Biochemist: The target is a MoaD/ThiS family protein from Actinomycetota: MITVRFFAAAADAAGTESLELDASGLESVGAVAEQLADRFGGELRRVIDRSSFLLNGERVETVHSIAPGDAIDVLPPFAGG

The starting antibody Fv, numbered sequentially along its heavy (H:) and light (L:) chains, is: VH: QVQLQESGAELVRPGASVKLSCKASGYTSTDYYMNWVKQRPGQGLEWIGNIYPGDGETNYNQKFKDKATLTVDKSSNTAYIQLSSPTSEDSAVYYCTREDSVTSYWGQGTTLTVSA VL: DIQLTQSPALMSASPGEKVTMTCSASSSVMFVYWYQQKPRSSPKPWIYLTSYLYSGVPARFSGSGSGTSYSLTISSMEAEDAATYYCQQGMESPLTFGGGTKLELK

Folding the sequences together gives this model.
């Protein structure tokens, strides 16, 4: 299980500020992001595709690996419309 | 390495439309918003708006929606700001920036002078 | 629009003094960003997400705050820290900046 937190436009698009995700079979931050985009639909997909990510409070690229108990923060770009 | 190279200083007469440019290099320009920021002499910073070159999405500060038009040329990785009907209030340094929640890159700024 | 009010507008400090300046938001923001600007130069990214220093920023700088109240602190003033500092919020359109705090060496 991993924790995902959504900020600003990402929270609006996801309809929640956080969730627990069963990441079995997901190997990277990018794989998590893709699963979230698939789950919540096109609005979150647009936001996530343009977002930056923190892994346990540190900035990471989407290729970065994940582990059980990790926390991912989804940080959208500066103030889109 | 990320670089934002802005066009050179401009001196224009009131009402003469002007277009400033910002050439991006060192990254995939279609993946990031390009922002524009205005700074008048001795004053603070104002966000004008941004554009996402990947799909052409623009977001404007309502204060500037009738003044500024943001465009991109994807083939040259160049973003533009066009200012309509310039007045002395438009005399400022204009910065292009690539900003998101965790990174920030600024061009060197372009000084625009609108002489009365 | 979210207004950011920086205080004080102007301050001075001697080398070695602790410096604290504030940024107050008209409504709650999640994060604040700080920029350092010297004359004839573009603003330099300084602090992101309230408290993280950009690469190359001296460790004597720190940022803190939440909700509507944020601050930038220099633990021990150095001559090179004389500059104007701007705060910014980026989570709600339009992006807005504070009016700046000019820090002078005394």
């Amino acid at each position: 299980m991993i924790t995902v937190r959504f900020f600003a436009a990402a929270a609006d698009a996801a309809g929640t500020e956080s969730l627990e995700l069963d990441a079995s079979g997901l190997e990277s931050v990018g794989a998590v992001a893709e699963q979230l985009a698939d789950r919540f639909g096109g609005e979150l997909r647009r936001v996530i595709d343009r977002s930056s990510f923190l892994l346990n409070g540190e900035r990471v690229e989407t290729v970065h690996s994940i582990a059980p108990g990790d926390a991912i923060d989804v940080l959208p770009p500066f103030a889109g419309g | 390495q990320v670089q934002l190279q802005e066009s050179g200083a401009e001196l224009v007469r009131p009402g003469a439309s002007v277009k400033l440019s910002c050439k991006a290099s060192g990254y995939t320009s279609t993946d990031y918003y390009m922002n524009w920021v205005k700074q008048r002499p001795g004053q603070g910073l104002e966000w004008i708006g941004n554009i996402y070159p990947g799909d052409g999405e623009t977001n404007y500060n309502q204060k500037f929606k009738d003044k500024a038009t943001l465009t991109v040329d994807k083939s040259s990785n160049t973003a533009y700001i066009q200012l309509s009907s310039p007045t002395s209030e438009d005399s400022a340094v204009y910065y292009c920036t690539r900003e998101d929640s965790v990174t920030s890159y600024w061009g060197q700024g372009t000084t625009l002078t609108v002489s009365a | 629009d979210i207004q950011l009010t920086q205080s004080p507008a102007l301050m001075s400090a001697s080398p070695g003094e602790k410096v604290t300046m504030t940024c107050s938001a008209s409504s709650s923001v999640m994060f604040v960003y700080w920029y350092q600007q010297k004359p004839r130069s573009s603003p330099k990214p300084w602090i992101y997400l309230t408290s993280y220093l950009y690469s190359g920023v001296p460790a004597r700088f720190s940022g803190s705050g939440s909700g509507t109240s944020y601050s930038l602190t220099i633990s021990s003033m150095e001559a090179e820290d004389a500059a104007t500092y701007y705060c910014q919020q980026g989570m709600e359109s339009p992006l807005t900046f504070g009016g700046g705090t000019k820090l002078e060496l005394k």

Structural biologist: All the structures and binding outcomes here are computed estimates, not measurements.

Biochemist: Is the H:Tyr52Phe variant a weaker or stronger partner for the target?

Structural biologist: Neither, by prediction, so tyrosine stays. Either ring lies against target Arg50, which suggests that the hydroxyl adds little.

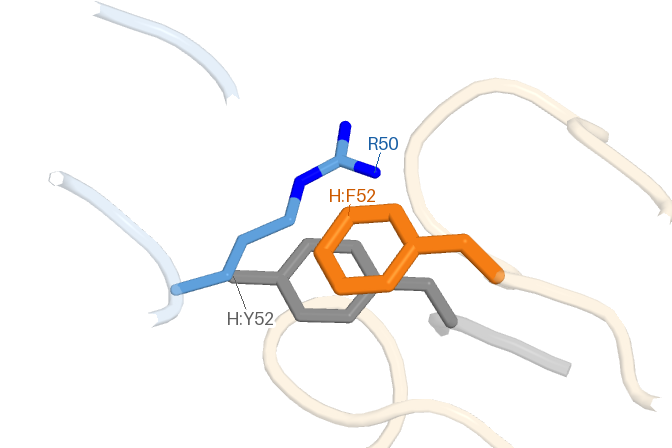
H:Tyr52Phe beside target Arg50, with the old side chain gray, the new one orange and the target blue. Here and below, any dashes link polar atoms that lie close in one sampled model; the discussion ignores those that don't recur across predictions.

Biochemist: Which binds more tightly, L:Gly90Asp or the parent sequence?

Structural biologist: They are predicted to be equivalent, so glycine stays. Its backbone hydrogen bond to target Ala79 disappears, and aspartate only grazes that residue. Target Phe78 trades H:Glu99, L:Tyr33 and L:Gln88 for H:Tyr33, H:Asn50 and H:Asn59, a rearrangement that may compensate.

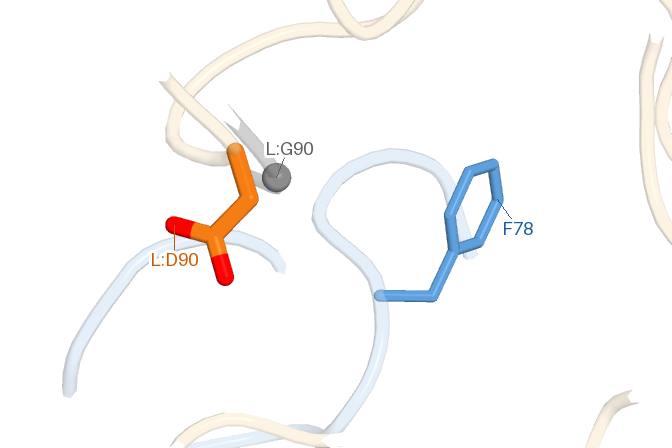
L:Gly90Asp with target Phe78.

Biochemist: Would L:Met91Phe make binding worse or better?

Structural biologist: Better, as modelled, and it enters the parent sequence. In CDR-L3, methionine hardly reaches target Ala8, whereas phenylalanine nestles against Ala8, Pro76 and Phe78. The broad ring probably suits this nonpolar patch, outweighing the lost hydrogen bond from H:Ser101 to the Pro76 backbone and the lost contact between L:Gln88 and Phe78.

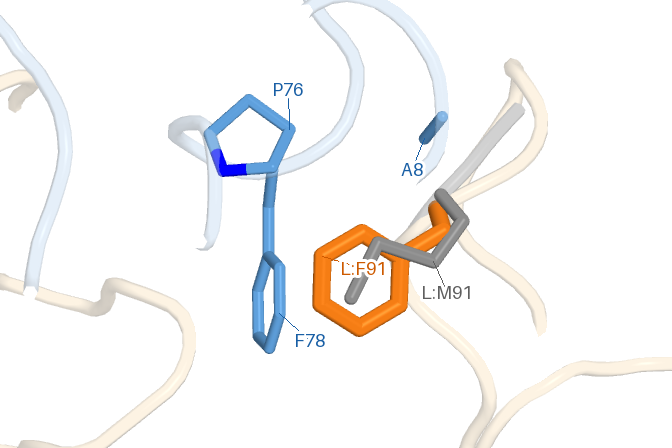
L:Met91Phe with target Ala8, Pro76 and Phe78.

Biochemist: Any binding penalty from H:Ser101Ala?

Structural biologist: None; it's a predicted bonus, and it carries forward. Both side chains at this CDR-H3 position touch target Leu75. Serine no longer bonds to target Pro76 in the parent sequence, so shedding an idle hydroxyl beside a leucine plausibly helps.

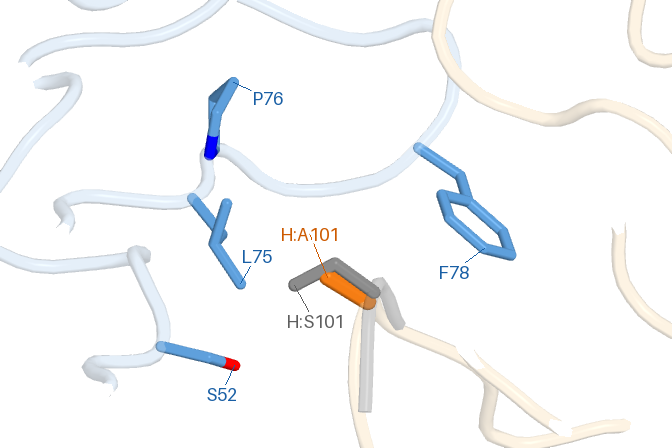
H:Ser101Ala with target Ser52, Leu75, Pro76 and Phe78.

Biochemist: Would you keep the L:Ser93His variant or drop it?

Structural biologist: Drop it; predicted binding suffers. Histidine preserves serine's contact with target Ala79 and adds a hydrogen bond to its backbone. However, H:Trp47 leaves Ala79, and H:Asp100 and H:Val102 lose their hydrogen bonds to target Ser52 and Arg59. Fitting the larger ring may cost more than the new contacts return.

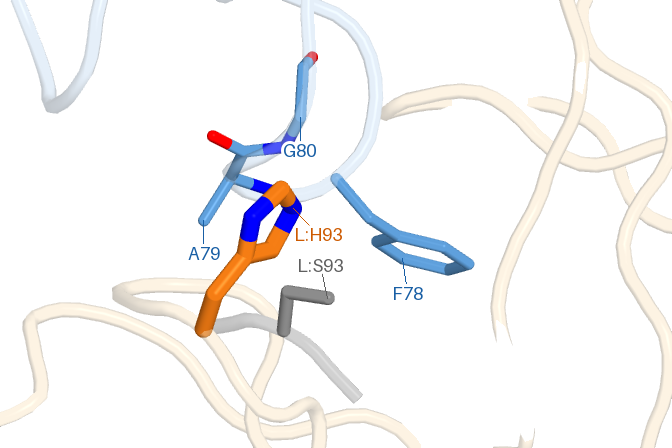
L:Ser93His with target Phe78, Ala79 and Gly80.

Biochemist: Does L:Leu49Phe make a weaker or stronger partner?

Structural biologist: Much weaker, the prediction says. This CDR-L2 leucine rests on target strand residues Leu54 and Leu75. Phenylalanine also reaches target Phe7, but L:Phe91 loses target Ala8 and Pro76, and H:Val102 loses its bond to target Arg59. The extra bulk may unseat the other loops.

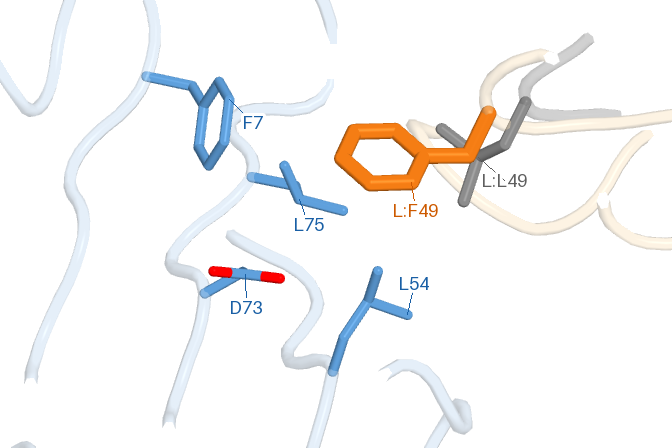
L:Leu49Phe with target Phe7, Leu54, Asp73 and Leu75.

Biochemist: Compare L:Tyr52Phe with the parent sequence: which binds more tightly?

Structural biologist: Neither, as computed, so the parent sequence stands. Without the hydroxyl, this CDR-L2 residue gives up its hydrogen bond to the target's Gly57 backbone and merely brushes it. H:Asp100 also loses its bond to target Ser52. Both bonds seem dispensable here.

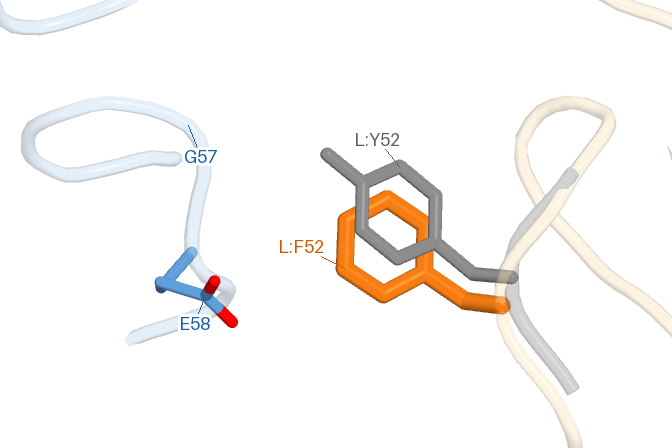
L:Tyr52Phe with target Gly57 and Glu58.

Biochemist: Hypothetically, would H:Tyr33Ile make this binder worse or better?

Structural biologist: Far worse, by prediction. The CDR-H1 tyrosine leans on target Arg50 and Pro77 and hydrogen-bonds to the arginine. Isoleucine retains only Pro77, presumably lacking both the reach and the polar tip to engage Arg50.

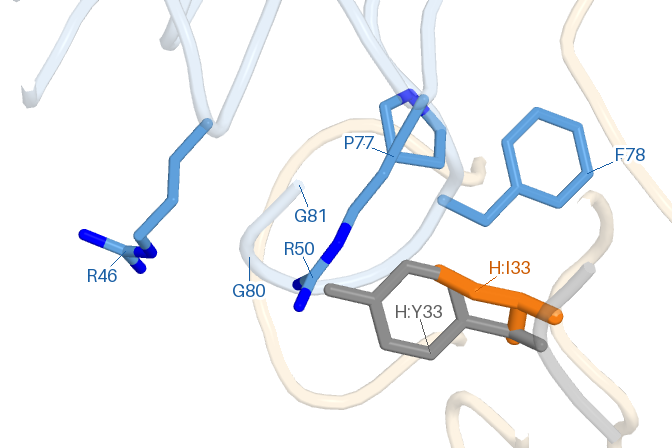
H:Tyr33Ile with target residues including Arg50 and Pro77.

Biochemist: Does the H:Asn50Leu substitution carry a penalty?

Structural biologist: Yes, a large one is expected. This CDR-H2 asparagine hydrogen-bonds to the backbone of target Phe78. Leucine touches target Ala79 instead, while L:Phe91 loses Phe78 and L:Ser93 loses Ala79. Although similar in size, leucine cannot satisfy a polar backbone group, which probably disturbs how the target's tail sits.

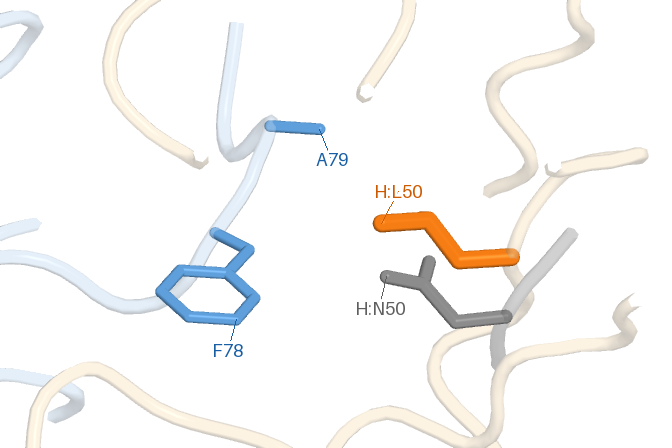
H:Asn50Leu with target Phe78 and Ala79.

Biochemist: Keep or drop L:Gly90Val?

Structural biologist: Drop it; computed binding falls sharply. Valine meets target Phe78 but forfeits glycine's backbone bond to target Ala79. Aspartate loses that bond harmlessly in the starting sequence, so valine's branched bulk is the likelier problem. Consistent with a wider shift, H:Tyr33 stops packing against target Arg50, and H:Asp100 and H:Val102 lose contacts with target Ser52.

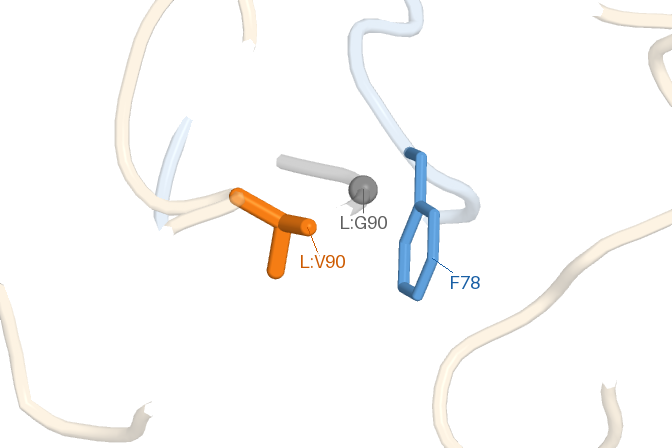
L:Gly90Val with target Phe78.

Biochemist: Is the L:Tyr52Lys variant a weaker or stronger partner?

Structural biologist: Stronger, it appears from the prediction, and it becomes the parent sequence. Lysine hydrogen-bonds to the target's Gly57 backbone just as tyrosine does, so the contacts don't explain the gain. Since phenylalanine makes no difference here, lysine's charge or flexibility may be what counts.

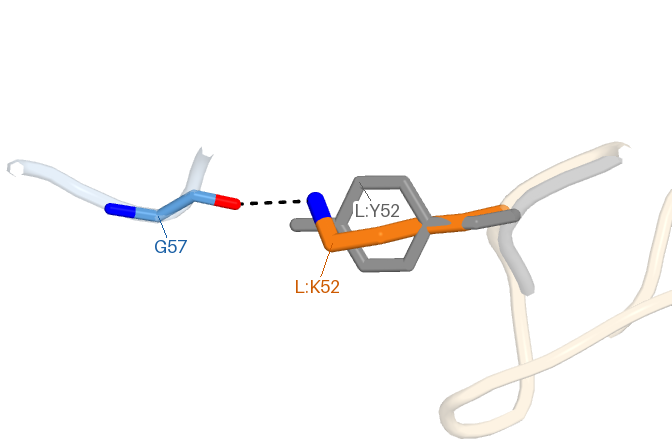
L:Tyr52Lys with target Gly57.

Biochemist: Between H:Tyr52Arg and the parent sequence, which holds the target more tightly?

Structural biologist: The parent sequence, by a wide predicted margin. Arginine still lies against target Arg50, but puts a positive charge where neutral tyrosine or phenylalanine serves. Repulsion is the likely cause. H:Glu57 also loses its salt bridge to target Arg46, and contacts with target Arg59 fall away.

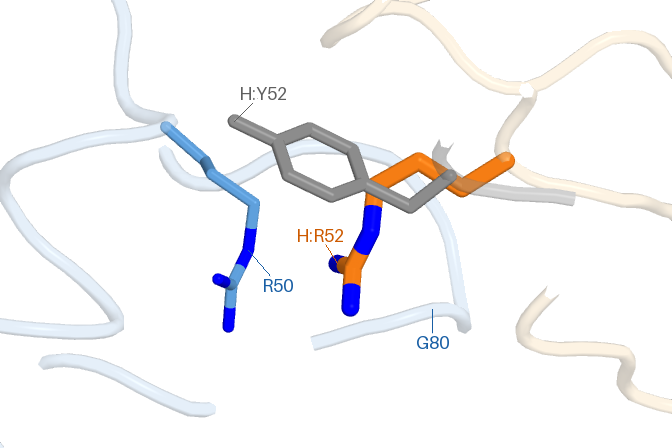
H:Tyr52Arg with target Arg50 and Gly80.

Biochemist: Would binding be worse or better with L:Phe91Thr?

Structural biologist: Worse, as modelled. The ring spans target Ala8, Pro76 and Phe78, while threonine makes no lasting contact, and L:Met30 loses Ala8 too. Together with methionine's result, this suggests that the patch rewards a large, flat side chain.

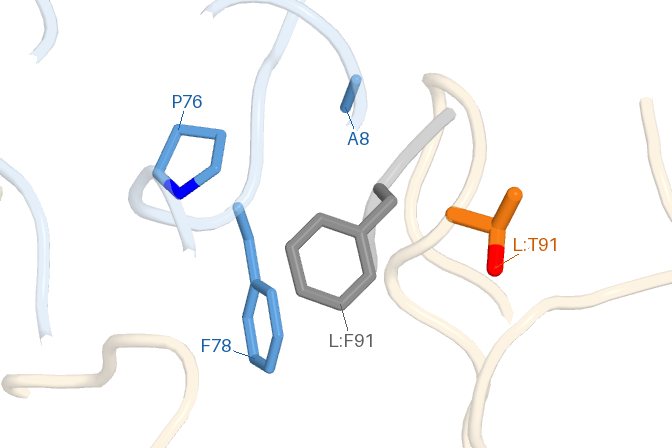
L:Phe91Thr with target Ala8, Pro76 and Phe78.

Biochemist: Any binding penalty from L:Phe31Met?

Structural biologist: None predicted, and no bonus either, so phenylalanine stays. This CDR-L1 ring touches target Phe7, whereas methionine finds no stable partner, and H:Tyr33 loses target Gly80. Those contacts apparently contribute little.

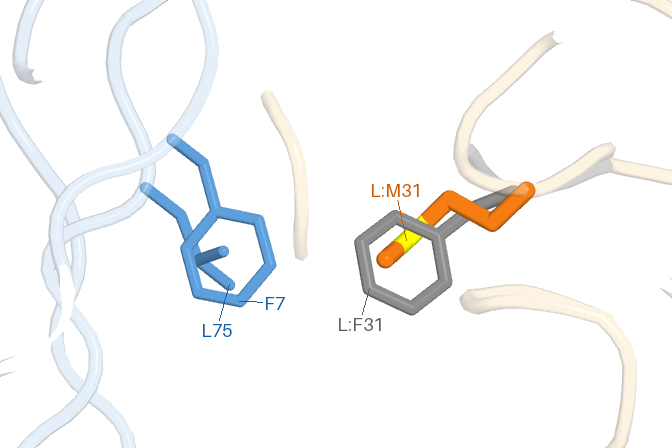
L:Phe31Met with target Phe7 and Leu75.

Biochemist: Would you keep L:Phe31Tyr or drop it?

Structural biologist: Drop it; binding is expected to suffer. The ring still meets target Phe7, but L:Gly90 loses its bond to target Ala79, while L:Met30 and L:Phe91 part from target Ala8 and Pro76, respectively. As methionine is tolerated, the added hydroxyl may fit poorly in these nonpolar surroundings and displace its neighbors.

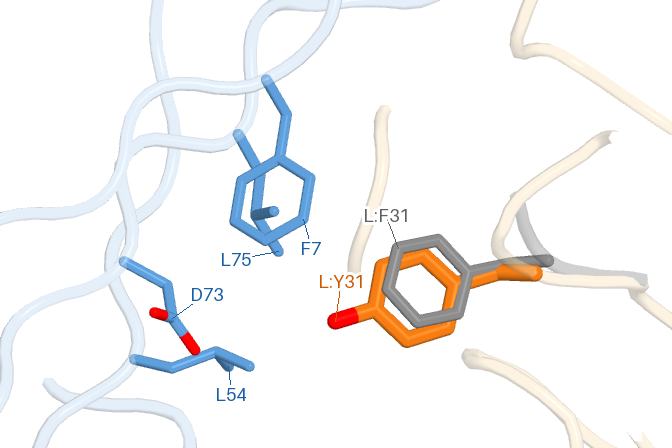
L:Phe31Tyr with target Phe7, Leu54, Asp73 and Leu75.

Biochemist: Which design is best overall?

Structural biologist: H:Ser101Ala/L:Tyr52Lys/L:Met91Phe, which has a confidently modelled interface and is predicted to bind far better than the start: VH: QVQLQESGAELVRPGASVKLSCKASGYTSTDYYMNWVKQRPGQGLEWIGNIYPGDGETNYNQKFKDKATLTVDKSSNTAYIQLSSPTSEDSAVYYCTREDAVTSYWGQGTTLTVSA VL: DIQLTQSPALMSASPGEKVTMTCSASSSVMFVYWYQQKPRSSPKPWIYLTSKLYSGVPARFSGSGSGTSYSLTISSMEAEDAATYYCQQGFESPLTFGGGTKLELK

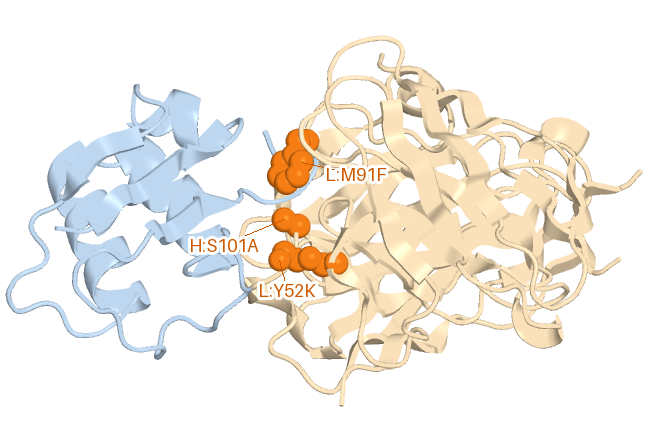
The final complex, with the target pale blue, the binder pale orange and the substituted side chains as orange spheres.

Biochemist: What does this target want from a binder?

Structural biologist: The predictions favor a close fit around its tail, from Pro76 to Ala79: an aromatic ring at L:91, a polar amide at H:50, and small residues at L:90 and L:93, though aspartate is tolerated at L:90 in the starting sequence. The target's Leu54 and Leu75 suit modest nonpolar side chains, leucine at L:49 and alanine at H:101, while lysine does best at L:52, beside target Gly57.

At the target's helical Arg46 and Arg50, the models favor tyrosine at H:33 and a neutral ring at H:52, alongside salt bridges from H:Asp55 and H:Glu57, which no variant tests directly. They argue against positive charge facing Arg50, valine at L:90, a hydroxyl on the L:31 ring, and extra bulk at L:49 or L:93, where a local contact is gained as others are lost.